The target is a DUF3387 domain-containing protein from Pseudomonadota.

Target sequence: MGERDAEMLDKLNLSVDEITFYCALIENEESVRQLGDDNLRSLAIELTQQLRKSATVDWQKRDSVRARMRNLVGRLLRRWKYPPNAAEAAIKLVLEQAEVLADGWYR

Starting nanobody binder, numbered sequentially along the chain: QLQLVESGGGLVQAGGSLRLSCTASGSSFLMGWFRQGPGKEREFVAYIIGRNVVTYYADSVKGRFTISRDNAKNTLYLQMNSLKSEDTAVYYCAALYLRGRLSTVWGKGTRVTVSS

Here is the predicted structure of the unmutated complex.
């Protein structure tokens, strides 16, 4: 039920991976107010693209790869002017979701 | 875990108004309304992101329906004005949230019947 029902909210015109990052970004209400929907959509798309390119097998187990992925997410959030006071929490949540999603990326 | 309960459905004459409510057992930043008319597929009506900041509507309801939420009560609303017979449907509340993975939660629905 969940997978099919989640796709019914795909009016956002985003992939499941992109919707996942979008939802992580909007957990902070200030980001929705400051950036707006169009910028948050674009950021979610770019996060998906960049994290998929940077992920390697078991990246979450390698300290140096995790650090590079964290820095990548941080740079993207700054580039898109994500609220600085919410950025650390957003980085953490984005990386947690990337860890969940990456299993499907590498298979 | 997250549970959604709709209310406010009923019988109303064409041109009338009705307000639907959806009470959530917890918070979600993306909530919406869908509907399923007799013999039809479930269709999107409206959704809201954040605290009444970003709203989207299906073309068929723009200008007639207004989605809103009361964050203190964890309640989502759909104000339906200028109702038409084609608005007859079971209306469902839905929410997206992250707990490990992206998931959608649906209410059981509330029936709206628009008589001519």
């Amino acid at each position: 039920m969940g997978e099919r029902d989640a796709e019914m909210l795909d009016k956002l015109n985003l992939s499941v991976d992109e919707i996942t990052f979008y939802c992580a970004l909007i957990e902070n209400e200030e980001s929705v107010r400051q950036l707006g929907d169009d910028n948050l959509r674009s950021l979610a798309i770019e996060l998906t693209q960049q994290l998929r390119k940077s992920a390697t097998v078991d990246w979450q187990k390698r300290d140096s790869v995790r650090a590079r992925m964290r820095n990548l997410v941080g740079r993207l959030l700054r580039r898109w002017k994500y609220p600085p006071n919410a950025a650390e929490a957003a980085i953490k949540l984005v990386l947690e979701q990337a860890e969940v999603l990456a299993d499907g990326w590498y298979r | 875990q997250l549970q959604l309960v709709e209310s406010g459905g009923g019988l109303v004459q064409a041109g009338g108004s009705l307000r639907l409510s959806c009470t959530a057992s917890g918070s979600s930043f993306l909530m919406g309304w869908f509907r399923q008319g007799p013999g039809k597929e479930r269709e999107f009506v409206a959704y809201i992101i954040g605290r009444n900041v970003v709203t989207y509507y299906a073309d068929s309801v723009k200008g007639r329906f207004t989605i809103s939420r009361d964050n203190a009560k964890n309640t989502l609303y759909l104000q339906m004005n200028s109702l038409k017979s084609e608005d007859t449907a079971v209306y469902y509340c839905a929410a997206l949230y992250l707990r490990g993975r992206l998931s959608t939660v649906w209410g059981k629905g509330t029936r709206v019947t628009v008589s001519s």

All structures and binding outcomes here are computed predictions, and none has been measured.

## Mutant 1

What does p.Ile49Trp + p.Tyr56Gln do to the starting binder?

Result: It scores about level with this parent, which is kept. Binder Trp49 keeps target Tyr22 but trades Ile26 and Val32 for Leu12 and Arg41, while binder Gln56 lacks the tyrosine's hydrogen bond to target Asp37. The binder shifts position, and its new contacts may offset the losses.

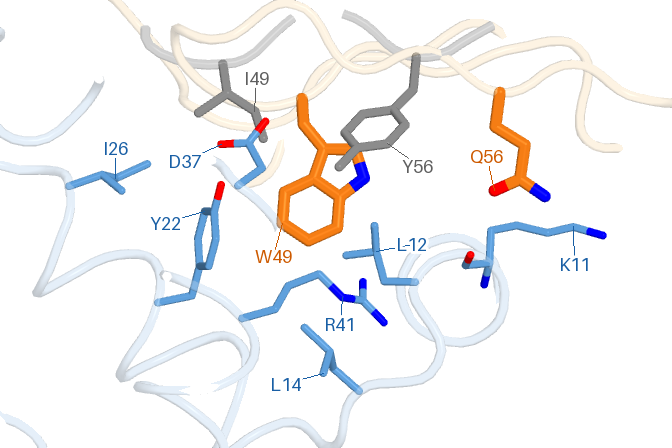
p.Ile49Trp + p.Tyr56Gln, with old side chains gray, new ones orange and target residues, including Tyr22, Asp37 and Arg41, blue. Dashes in these pictures mark polar contacts in a single prediction; the discussion ignores those that don't recur across predictions.

## Mutant 2

How does p.Phe29Ser + p.Arg51Lys compare with the parent?

Result: It scores above the parent and replaces it. Binder Phe29 lay against target Ile26 and Glu27; the small serine stays on Ile26 and hydrogen-bonds to its backbone. Binder Lys51 still touches target Glu29, without the arginine's salt bridge or backbone hydrogen bond. The serine's bond may explain the gain, but neither mutation is tested alone.

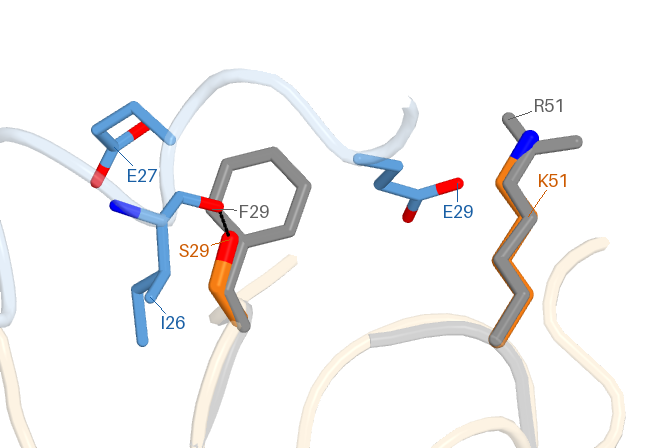
p.Phe29Ser + p.Arg51Lys with target Ile26, Glu27 and Glu29.

## Mutant 3

Is p.Leu102Ile + p.Ser103Thr expected to help or hurt?

Result: It is expected to hurt, so the parent stays. Binder Leu102 rests against target Ile19 and Cys23, whereas isoleucine only grazes target Val16. Binder position 103 makes little contact either way. Branching closer to the backbone probably fits this nonpolar patch less well.

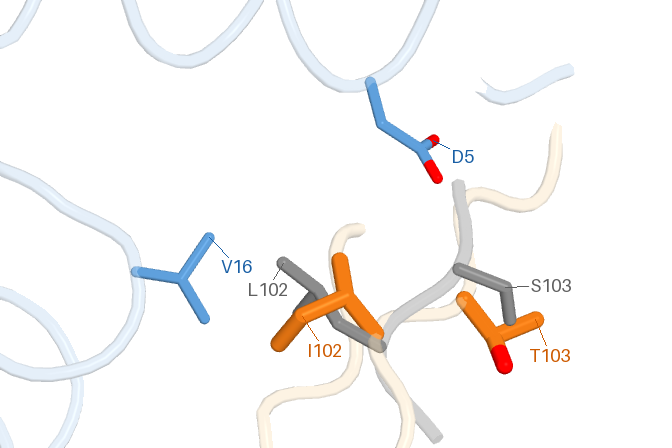
p.Leu102Ile + p.Ser103Thr with target Asp5 and Val16, the old binder overlaid on the new pose.

## Mutant 4

What happens to predicted affinity with p.Ser29Phe + p.Leu98Thr?

Result: It decreases sharply, and the mutant is dropped. The complex cannot be modelled reliably, so the new contacts are unknown. Phenylalanine lacks the hydroxyl that bonds to target Ile26, and threonine is probably too short to replace binder Leu98 across target Cys23, Ala24, Leu93 and Gln97.

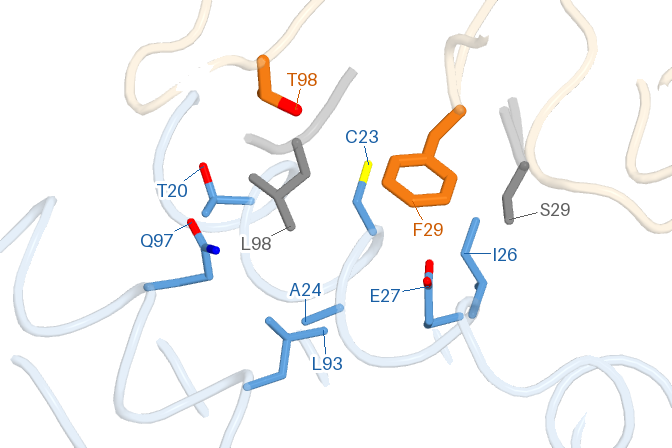
p.Ser29Phe + p.Leu98Thr with target Cys23, Ile26, Leu93 and Gln97.

## Mutant 5

Where does p.Val54Ile + p.Arg101Gly score?

Result: Above the parent, and both mutations carry forward. The longer binder Ile54 keeps target Asp37 and also reaches Val32. Binder Gly101 gives up the arginine's contact with target Val100 and takes over a backbone hydrogen bond to target Gln97 from binder Gly100. Added nonpolar contact and a more flexible loop could both contribute.

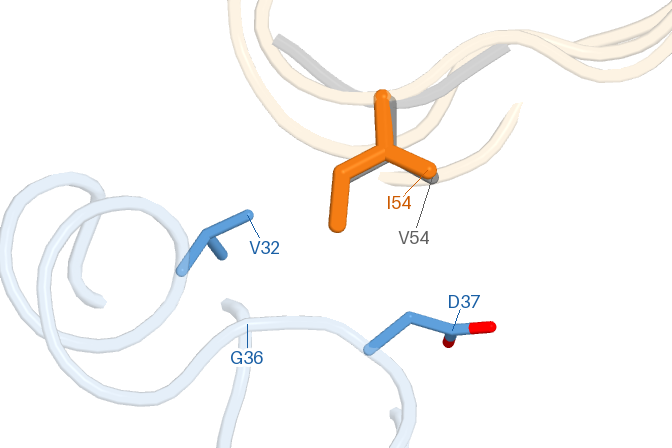
p.Val54Ile with target Val32, Gly36 and Asp37.

## Mutant 6

How does p.Tyr56Pro + p.Leu102Tyr fare?

Result: It scores far below the parent, which stands. Proline cannot supply binder Tyr56's hydrogen bond to target Asp37, and binder Ile54 also leaves that aspartate. Binder Tyr102 touches target Leu9 and Val16 as well as Ile19, but the wider contact does not rescue the pair.

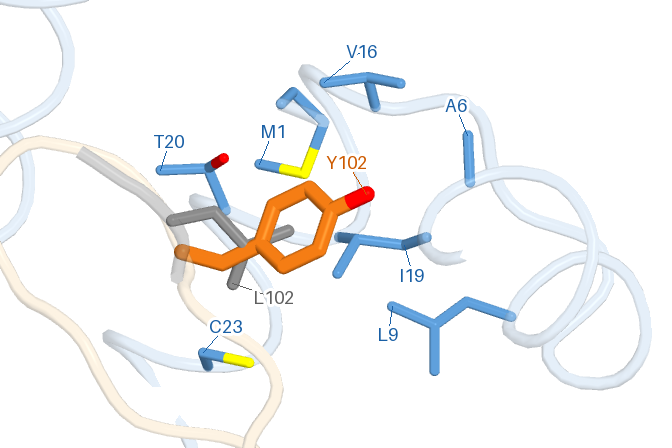
p.Leu102Tyr with target Leu9, Val16 and Ile19.

## Mutant 7

What is expected of p.Tyr47Gly + p.Ala94Asp?

Result: Predicted affinity decreases, and neither mutation is kept. Glycine removes binder Tyr47's contact with target Leu12 and its hydrogen bond to target Arg41. Binder Asp94 only brushes target Met8, where alanine sat snugly; a charge probably suits that nonpolar neighbour poorly.

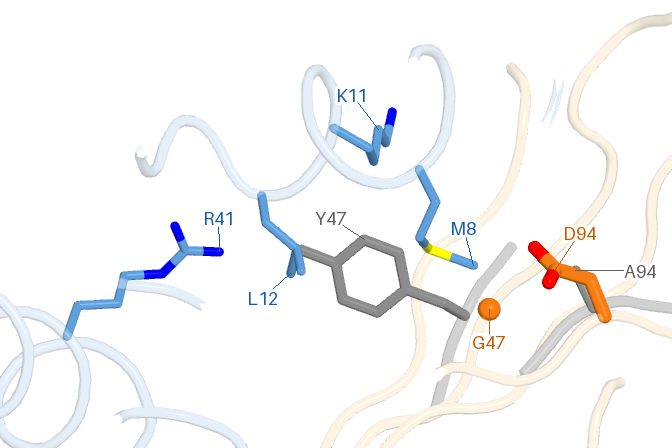
p.Tyr47Gly + p.Ala94Asp with target Met8, Lys11, Leu12 and Arg41.

## Mutant 8

Which way does p.Ile49Thr + p.Leu98Ile move predicted affinity?

Result: It decreases, so the parent remains. Binder Thr49 holds target Ile26 but loses Tyr22. Binder Ile98 retains target Thr20, Cys23 and Gln97 but no longer reaches Ala24 or Leu93. Both sites lose nonpolar contact, a likely source of the decline.

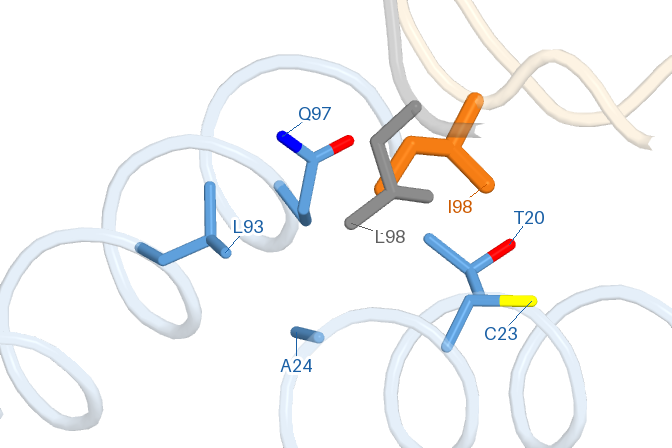
p.Leu98Ile with target Thr20, Cys23, Ala24, Leu93 and Gln97.

## Mutant 9

How does p.Val53Gly + p.Leu102Val score?

Result: Below the parent, and it is set aside. Without a side chain, binder position 53 loses target Val32. Binder Val102 still meets target Ile19, although binder Leu96 parts from target Leu9. These nonpolar losses may outweigh the contacts gained by binder Ile49 and Lys51.

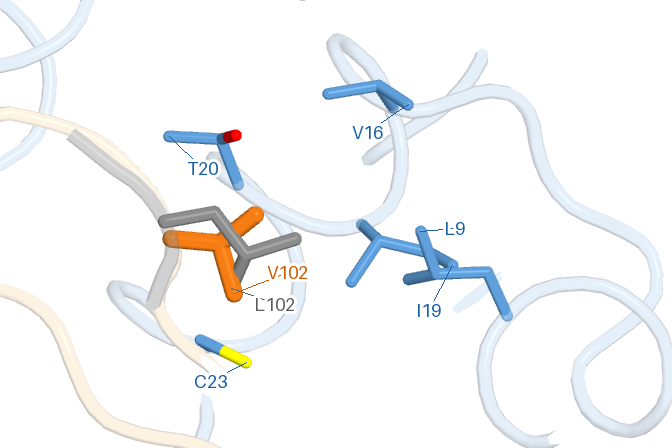
p.Leu102Val with target Leu9, Val16 and Ile19.

## Mutant 10

What follows from p.Tyr56Arg + p.Leu102Thr?

Result: The pair is expected to hurt greatly and is discarded. The binder's placement is too uncertain to read contacts from. Plausibly, arginine cannot reproduce the tyrosine's fit against target Asp37 despite its complementary charge, or polar threonine serves target Ile19 less well than leucine.

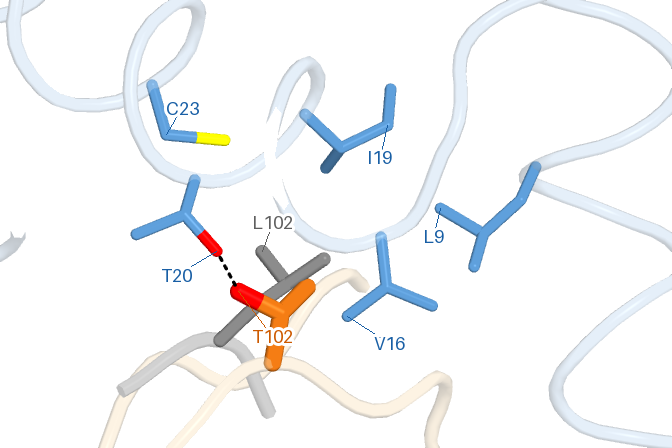
p.Leu102Thr with target Val16, Ile19 and Cys23.

## Mutant 11

Where does p.Ile54Val + p.Leu102Val stand against the parent?

Result: It scores far below, leaving the parent in place. Binder Val54 still touches target Val32 and Asp37, and binder Val102 keeps target Ile19 while adding Thr20. Both side chains are shorter, but the contacts do not explain so large a drop.

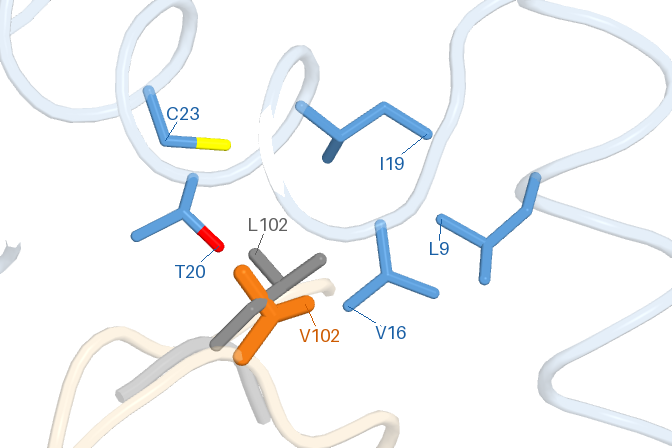
p.Leu102Val with target Ile19, Thr20 and Cys23.

## Mutant 12

Is p.Ser103Lys + p.Thr104Ser expected to help or hurt?

Result: It is expected to help, and becomes the parent. Binder position 103 has no stable target contact before or after. Binder Ser104 preserves the hydrogen bond to target Asp5 and adds contact with Met8. Binder Trp106 also meets that methionine, and binder Tyr47 bonds to its backbone instead of to target Arg41. A closer fit around target Met8 may underlie the gain.

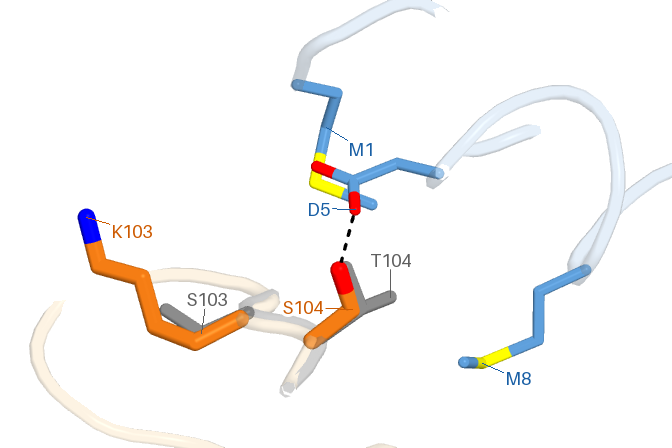
p.Ser103Lys + p.Thr104Ser with target Met1, Asp5 and Met8.

## Mutant 13

What does p.Ser28Ala + p.Gly100Arg do to predicted affinity?

Result: It increases, and this mutant is the new parent. Binder Gly100 only skimmed target Gln97 and Val100, whereas arginine lies against Val100, perhaps using the nonpolar stretch of its side chain. Binder position 28 makes no lasting contact in either form, though an indirect contribution is possible.

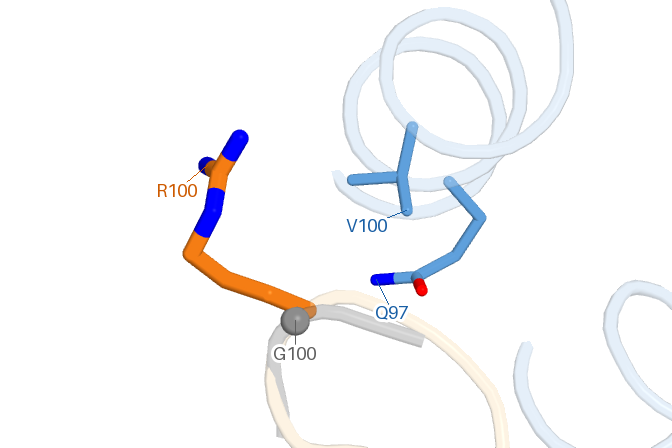
p.Gly100Arg with target Gln97 and Val100.

## Mutant 14

How does p.Leu98Trp + p.Gly101Arg compare?

Result: It scores far below the parent and is not kept. Binder Trp98 retains the leucine's partners and adds a hydrogen bond to target Glu27. Binder Arg101 touches target Val100 but loses the glycine's backbone bond to target Gln97. That loss, or crowding from two bulky residues, may outweigh the additions.

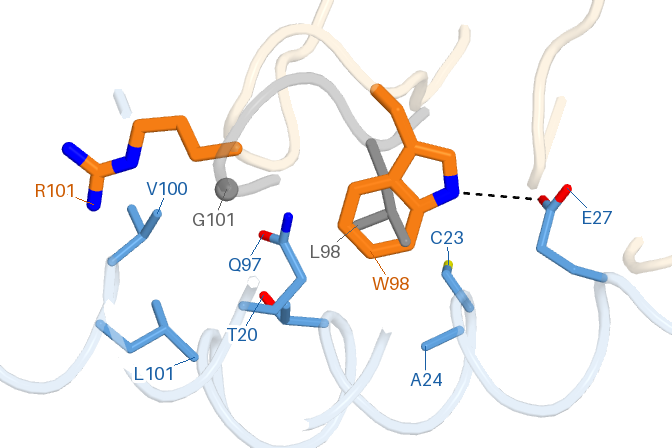
p.Leu98Trp + p.Gly101Arg with target Glu27, Gln97 and Val100.

## Mutant 15

What is the predicted effect of p.Leu102Met + p.Ser104Asn?

Result: Predicted affinity decreases steeply, so the parent stays. Binder Met102 keeps target Met1 and Ile19 and adds Leu9. Binder Asn104 still bonds to target Asp5 but loses Met8. Contacts with target Thr20, Arg33 and Asp37 are lost elsewhere, suggesting a wider disturbance of the fit.

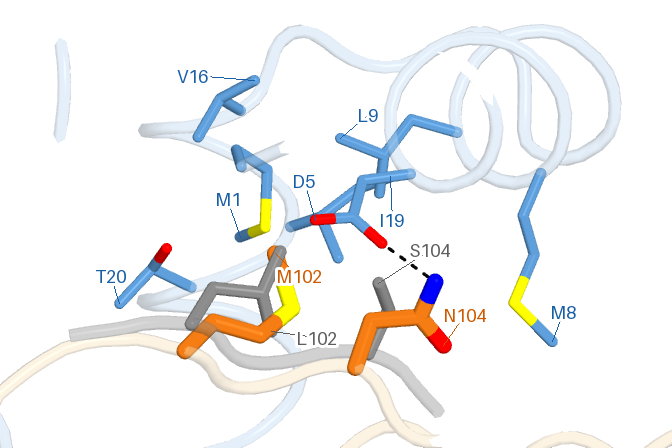
p.Leu102Met + p.Ser104Asn with target Asp5, Met8, Leu9 and Ile19.

## Mutant 16

How does p.Ala95Arg + p.Gly101Leu fare?

Result: It is expected to hurt severely and is dropped. No dependable model of the complex emerges. Binder Ala95 hardly reaches target Met8, so arginine there may disrupt the binder itself. Leucine may also disfavor the loop shape that lets binder Gly101 bond to target Gln97.

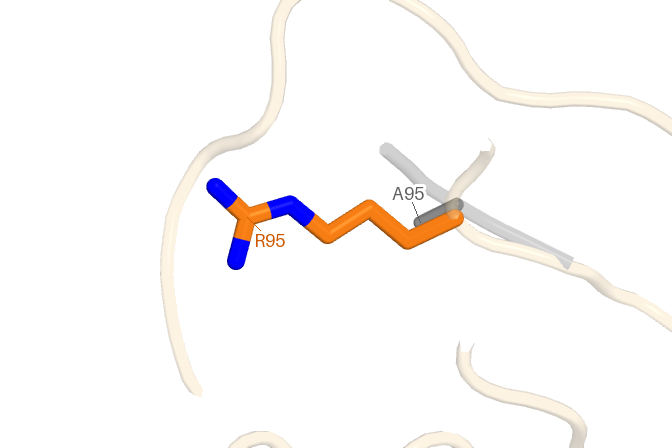
p.Ala95Arg overlaid on the parent's pose, with no target residue near enough to draw.

## Mutant 17

Where does p.Ser29Leu + p.Leu102Val score?

Result: Far below the parent, which is retained. Binder Leu29 adds target Glu27 to Cys23 and Ile26. Binder Val102 keeps target Ile19 but swaps Met1 for Thr20, and binder Trp106 loses target Met8. These changes hardly explain the size of the drop, though every mutant carrying binder Val102 so far scores below its parent.

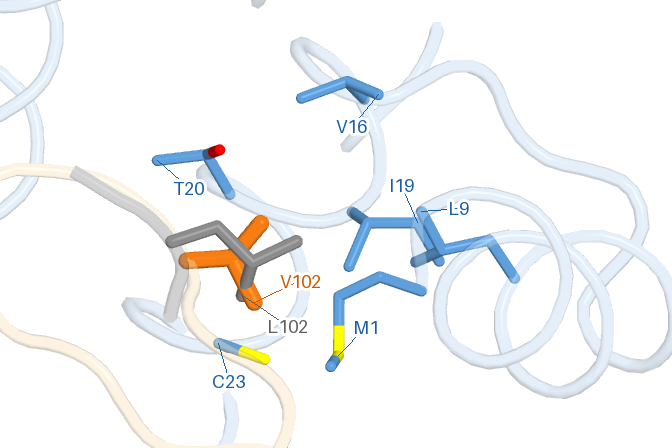
p.Leu102Val with target Met1, Ile19 and Thr20.

## Mutant 18

What happens with p.Leu96Trp + p.Leu98Arg?

Result: Predicted affinity decreases greatly, and the parent is unchanged. Binder Trp96 keeps target Leu9 but loses Met8. Binder Arg98 forms a salt bridge with target Glu27 while leaving Thr20 and Cys23, and binder Arg42 loses its bridge to target Glu7. The new charge pair seems a poor exchange for the leucines' nonpolar fit.

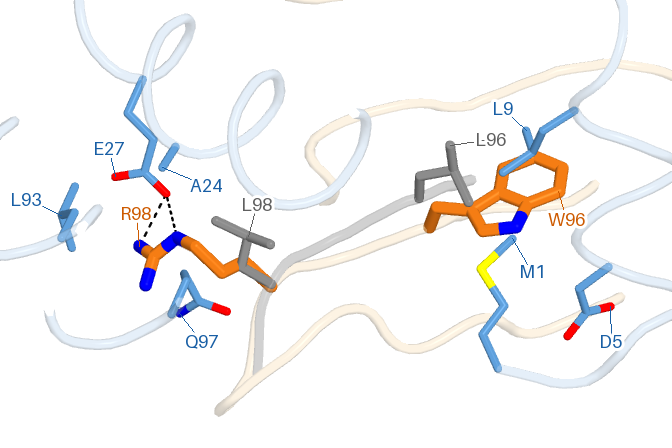
p.Leu96Trp + p.Leu98Arg with target Leu9, Glu27, Leu93 and Gln97.

## Mutant 19

What is expected of p.Ile49Thr + p.Ser104Thr?

Result: The pair scores below the parent and is not adopted. Binder Thr49 again loses target Tyr22, while binder Thr104 keeps the hydrogen bond to target Asp5 but loses Met8. Binder Tyr56 also separates from target Asp37. Any of these losses could contribute.

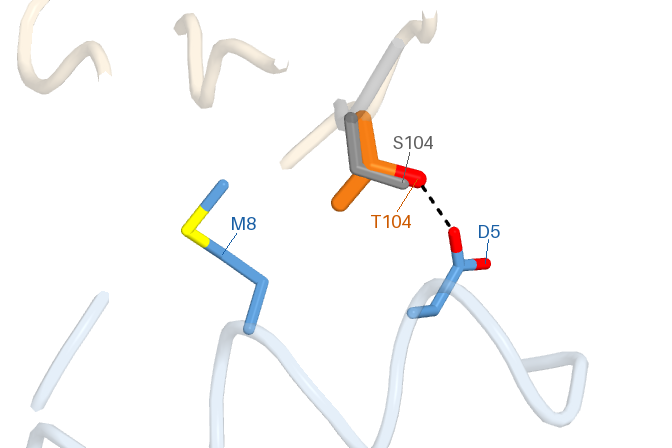
p.Ser104Thr with target Asp5 and Met8.

## What the predictions favor

The best design is mutant 13, which scores far above the start and has a confidently modelled interface. It carries p.Ser28Ala + p.Phe29Ser + p.Arg51Lys + p.Val54Ile + p.Gly100Arg + p.Arg101Gly + p.Ser103Lys + p.Thr104Ser.

Final sequence: QLQLVESGGGLVQAGGSLRLSCTASGSASLMGWFRQGPGKEREFVAYIIGKNVITYYADSVKGRFTISRDNAKNTLYLQMNSLKSEDTAVYYCAALYLRRGLKSVWGKGTRVTVSS

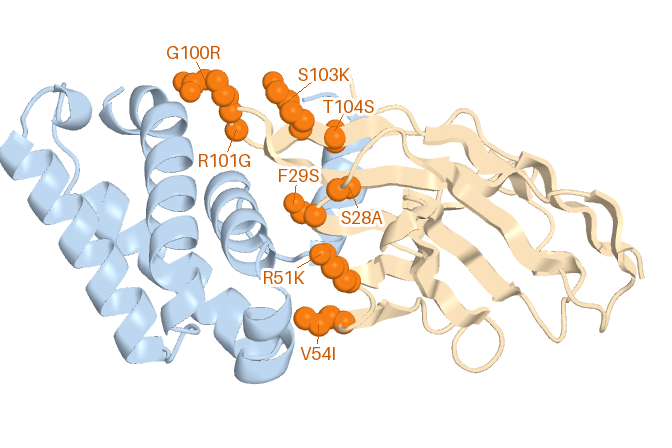
The whole final complex, with the target pale blue, the binder pale orange and side chains that differ from the start as orange spheres.

Because mutations come in pairs, preferences at single positions are inferences. The predictions favor well-fitted aliphatic side chains against the target's helices: binder Leu96 on target Met8 and Leu9, binder Leu98 spanning target Thr20, Cys23, Ala24, Leu93 and Gln97, and binder Leu102 on target Ile19. Binder Ile49, Val53 and Ile54 extend this surface over target Tyr22, Ile26 and Val32.

Around that core, they favor hydrogen-bonding tyrosines at binder positions 47 and 56, facing target Met8 and Asp37, and small serines at binder positions 29 and 104, beside target Ile26 and Asp5. In the binder's loop, a long Arg100 and a flexible Gly101 suit target Val100 and Gln97, respectively.

The predictions disfavor shortening, rebranching or enlarging the binder's core leucines, stripping the side chain from position 47 or 53, adding bulk at 101, and placing charge at 94, 95 or 98. A new hydrogen bond or salt bridge to target Glu27 is not enough to raise predicted affinity when the surrounding fit is disturbed.